# Editing a minibinder against a Bradyrhizobium Apple domain protein

The starting design is an 88-residue minibinder against an Apple domain-containing protein from Bradyrhizobium. All structures and binding effects here are computed, not measured, and may be mistaken.

Target sequence: MHLRHLIVASVVLITFGQFDPASAQDAFSTNIDRPGADYRSFDTYEDAQACRQTCNREMPRCRAWTYVKAPANWHGLQQPPARCWLKSIVPRARANPCCISGVSGGQRID

Starting binder: MIYKIAVNIDVLDEKGNFLKSAFSEKLKDISSLEELKEEVAKTVLKALKENKLEKYPAEIDVFVDEELAREFEASAKTLKEEVEKAFA

The binder rests its strands against the target's loops. Its Asp10, Glu59 and Asp61 form salt bridges with the target's Arg92 and Arg94. Binder Phe18 lies against target Pro35 and Arg94, Phe23 against Ala37 and Ile89, and Phe63 against Ile89. Binder Lys4 and Glu25 hydrogen-bond to target Ser88, while Leu48 meets target Ile7.

Each design is compared with the template, the best design so far.

## 1. What does E66G do?

Prediction: This design binds better in the model and becomes the template. Binder Glu66, in a loop, has no lasting target contact, and glycine only grazes target Ile89. The binder docks differently, so loop flexibility may matter more than that touch.

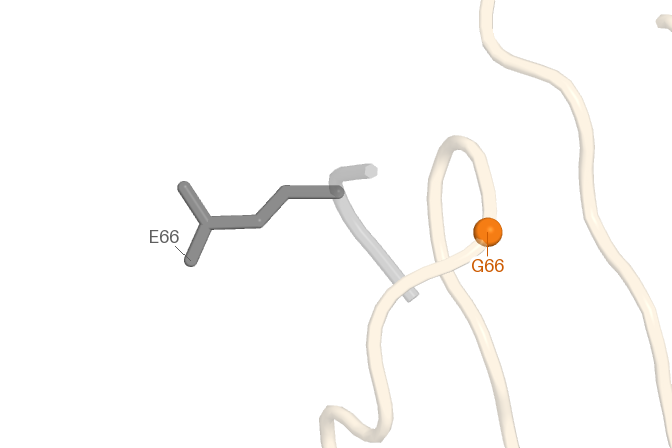
E66G, with the old binder overlaid on the new pose, old residue gray and new orange; target residues, blue elsewhere, are too distant to appear. Throughout, dashed lines are the polar contacts of just the one model drawn; the text follows the consensus of the predictions, so the two can differ.

## 2. How does F18W+E25Y fare?

Prediction: The pair greatly underperforms in silico. In the template, loop residue Phe18 lies against target Pro35 and Arg94, and Glu25 on strand 2 brushes target Ser88. With two larger aromatics, the model cannot place the binder reliably. Either edit could be responsible.

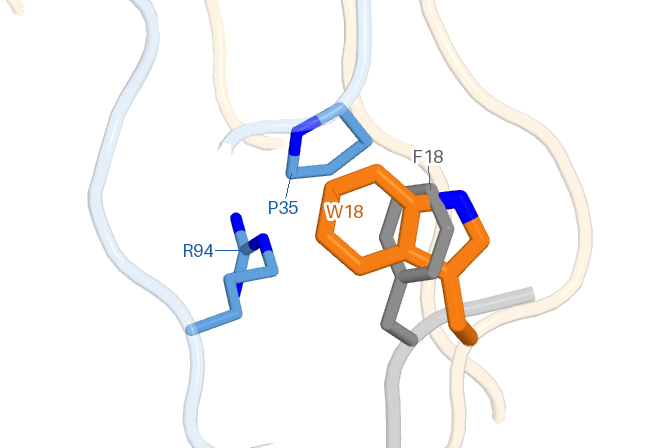
F18W, overlaid on the earlier pose, beside target Pro35 and Arg94.

## 3. What happens with E59K?

Prediction: Computed affinity decreases sharply. Binder Glu59, on strand 3, forms salt bridges with target Arg92 and Arg94. Lysine gives no dependable pose, probably because its positive charge repels both arginines.

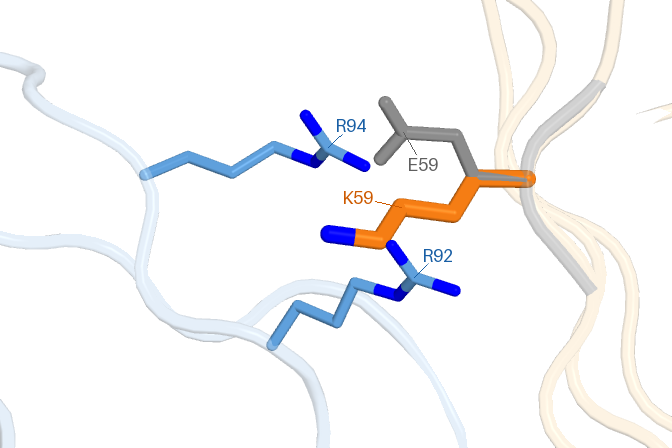
E59K on the earlier pose, with target Arg92 and Arg94.

## 4. What about D10F?

Prediction: The design is much less likely to bind, by the model. Binder Asp10, on strand 1, pairs with target Arg94, whereas phenylalanine leaves the docking uncertain. A bulky ring without polar atoms may suit this spot poorly.

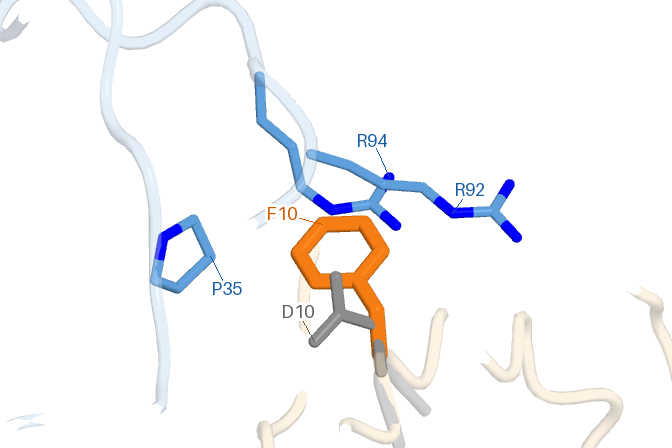
D10F on the earlier pose, with target Pro35, Arg92 and Arg94.

## 5. How does N8G affect binding?

Prediction: The edit is expected to weaken binding greatly. Binder Asn8, on strand 1, sits against target Ile89, and no convincing complex emerges with glycine. Removing the side chain may both leave a gap and loosen the strand.

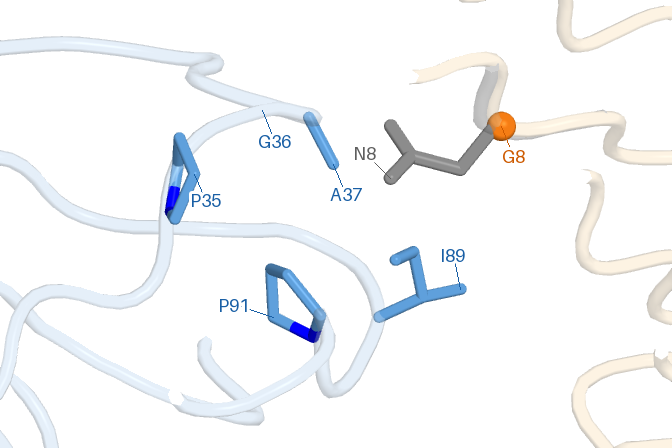
N8G on the earlier pose, near target Pro35, Ala37 and Ile89.

## 6. What comes of T43S+E67K?

Prediction: Modelled affinity increases, and both edits join the template. Neither position 43, in helix 1, nor 67, on strand 4, holds a target contact before or after. The pose shifts, however, and binder Asn8 gains a hydrogen bond to the backbone of target Pro35. That may explain the gain, though neither edit can be credited alone.

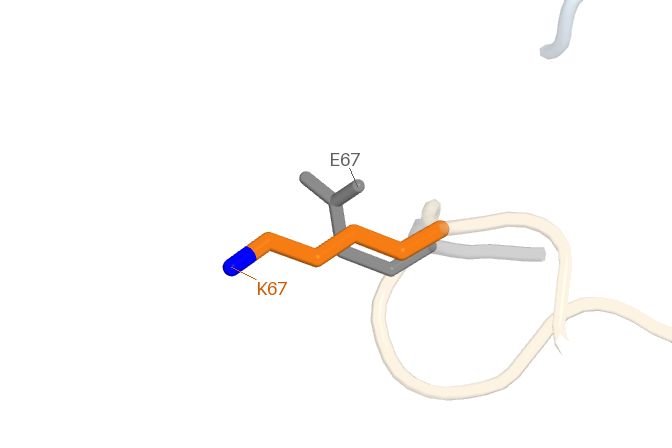
E67K, with no target residue near enough to show.

## 7. What does D10H do?

Prediction: This design far outperforms the template in silico and replaces it. Binder Asp10 touches and forms a salt bridge with target Arg94. In a shifted pose, histidine nestles against target Pro35, Arg92 and Arg94, hydrogen-bonding to Arg94 and the Pro35 backbone. Its advantage plausibly lies in combining a flat ring with the polar atoms that phenylalanine lacks.

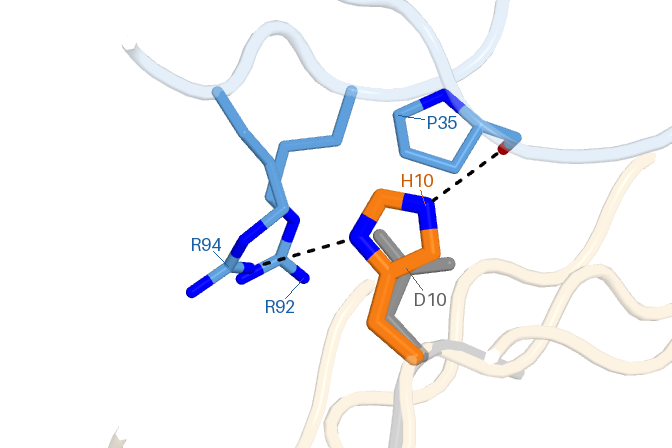
D10H among target Pro35, Arg92 and Arg94.

## 8. How does V11A fare?

Prediction: Computed affinity is about unchanged, so the template keeps Val11. Although this strand 1 position adjoins binder His10, neither valine nor alanine steadily engages the target.

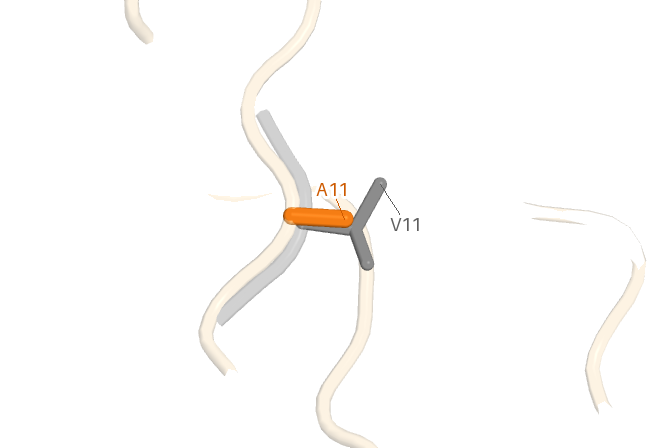
V11A, with no target residue within drawing range.

## 9. What happens with V64I?

Prediction: The design performs about equally in silico, and the template stands. Isoleucine adds a carbon on strand 3 but, like valine, makes no persistent target contact.

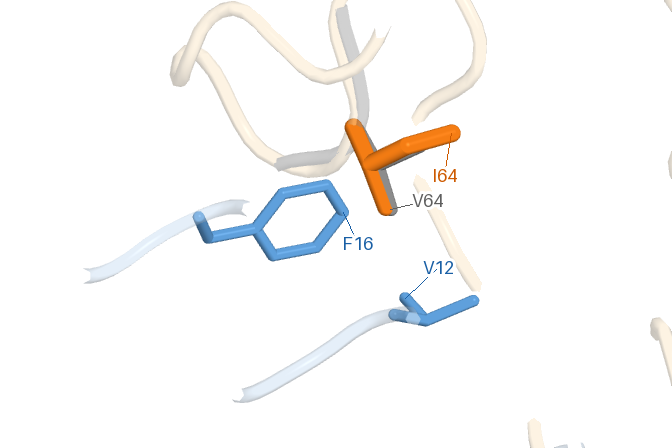
V64I, with the old binder on the new pose and target Val12 and Phe16 shown.

## 10. What about N8I?

Prediction: The design is expected to bind far worse. Binder Asn8 now hydrogen-bonds to the backbone of target Pro35 and Ala37 while touching Ile89. Isoleucine's side chain cannot make those bonds, which may be why no reliable pose appears.

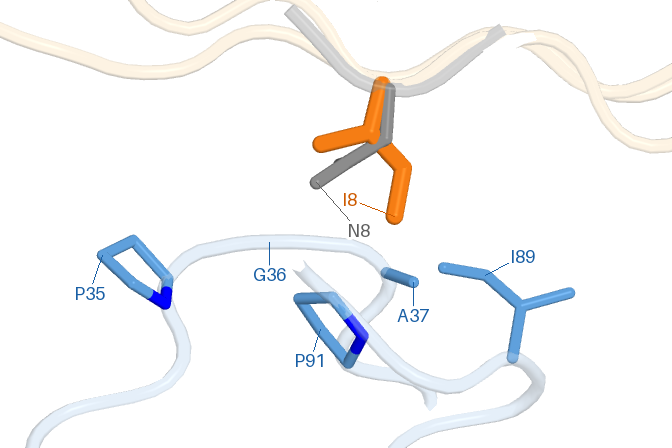
N8I on the earlier pose, near target Pro35, Ala37 and Ile89.

## 11. How does H10S affect binding?

Prediction: Modelled affinity decreases steeply. Binder His10 reaches target Pro35, Arg92 and Arg94, while serine keeps hold of none. Serine can hydrogen-bond but is probably too short to span this site.

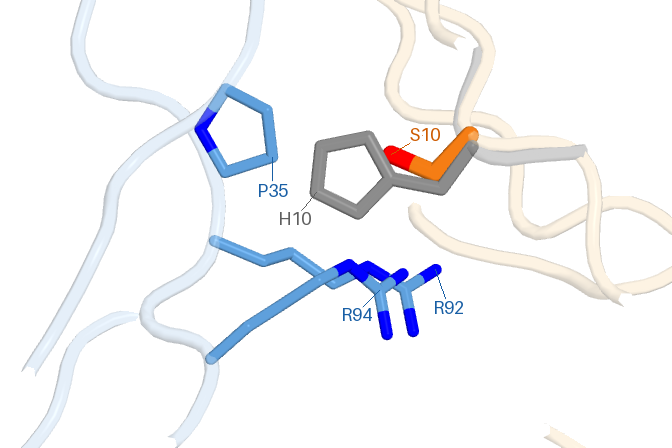
H10S beside target Pro35, Arg92 and Arg94.

## 12. What comes of N8L?

Prediction: It underperforms in silico by a wide margin. Leucine touches target Gly36 and Pro91, replacing asparagine's contact with Ile89 and its bonds to the Pro35 and Ala37 backbone. Together with glycine and isoleucine, this suggests that position 8 needs a polar group that hydrophobic contact cannot replace.

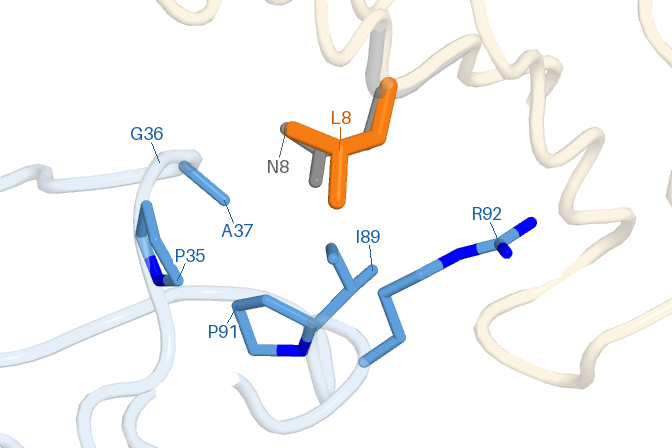
N8L, with the old binder on the new pose, near target Pro35, Gly36, Ala37 and Pro91.

## 13. What does F23I do?

Prediction: Binding becomes much less likely, by the model. Binder Phe23, on strand 2, covers target Ala37 and Ile89. Isoleucine is also hydrophobic, yet yields no trustworthy pose, suggesting that the ring's breadth matters.

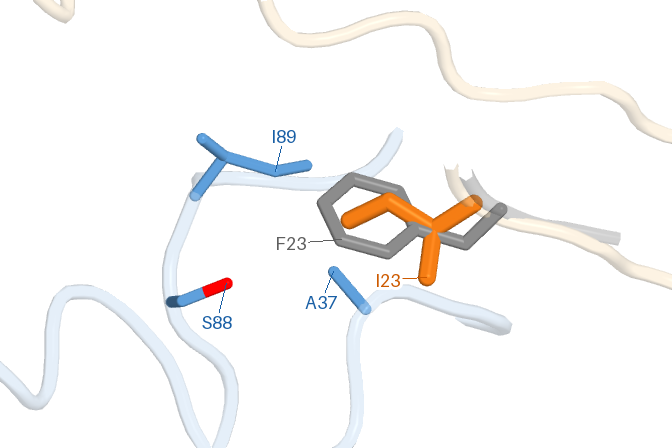
F23I on the earlier pose, with target Ala37, Ser88 and Ile89.

## 14. How does F23V fare?

Prediction: This edit is also expected to weaken binding severely. With valine in place of the ring against target Ala37 and Ile89, the docking is unresolved. Branched aliphatic side chains suit strands, but these two seem too small for the patch.

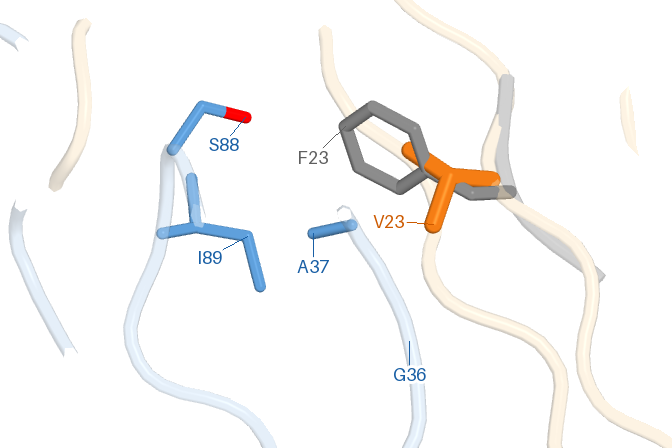
F23V on the earlier pose, with target Gly36, Ala37, Ser88 and Ile89.

## 15. What happens with H10D+E59Q?

Prediction: The design binds far worse in the model. Binder Asp10 regains its salt bridge with target Arg94 but gives up histidine's contacts with Pro35 and Arg92. Binder Gln59 still touches target Arg92 and hydrogen-bonds to Arg94, but lacks glutamate's salt bridges. Design 7 suggests that losing histidine is costly; the share due to E59Q is unknown.

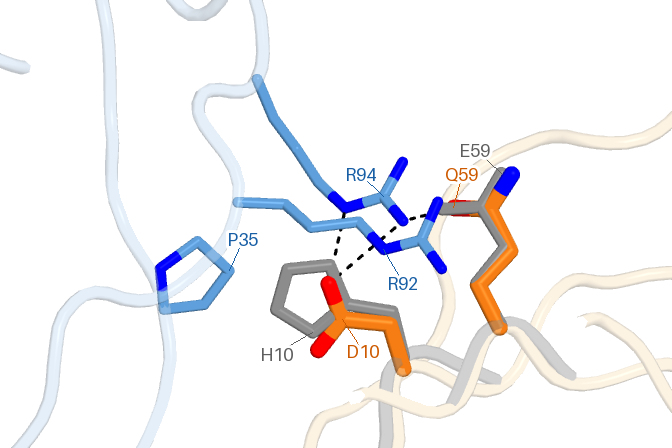
H10D+E59Q, with the old binder on the new pose, beside target Pro35, Arg92 and Arg94.

## 16. What about F23A+E59R?

Prediction: Computed affinity decreases greatly, and the template is retained. Alanine removes the ring facing target Ala37 and Ile89, while arginine reverses the charge paired with target Arg92 and Arg94. No credible pose remains. Both edits probably hurt, but their effects cannot be separated.

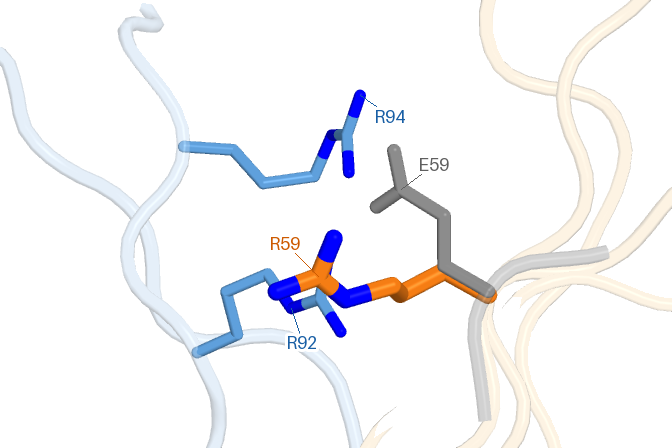
E59R on the earlier pose, with target Arg92 and Arg94.

## What does this target want?

The best is design 7, carrying D10H+T43S+E66G+E67K. It is predicted to bind far better than the start, with a confidently modelled interface.

Final binder: MIYKIAVNIHVLDEKGNFLKSAFSEKLKDISSLEELKEEVAKSVLKALKENKLEKYPAEIDVFVDGKLAREFEASAKTLKEEVEKAFA

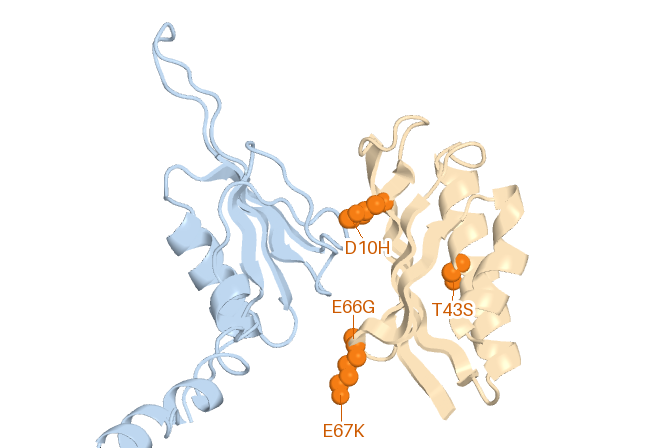
The final complex, with the target pale blue, the binder pale orange and side chains changed from the start as orange spheres.

The predictions favor polar side chains on strand 1 that reach the target's loop backbone: Asn8 for target Pro35 and Ala37, and His10 for Pro35 and the nearby arginines. They also favor an acid at binder position 59, facing target Arg92 and Arg94, and an aromatic ring at 23, over target Ala37 and Ile89. Binder Phe18, Ser21, Asp61 and Phe63 complete the interface, though none is tested alone. Edits with little direct contact can help too, possibly by adjusting the pose.

By the model, the things to avoid are glycine or aliphatic residues at 8, phenylalanine or serine at 10, smaller side chains at 23, and positive charge at 59.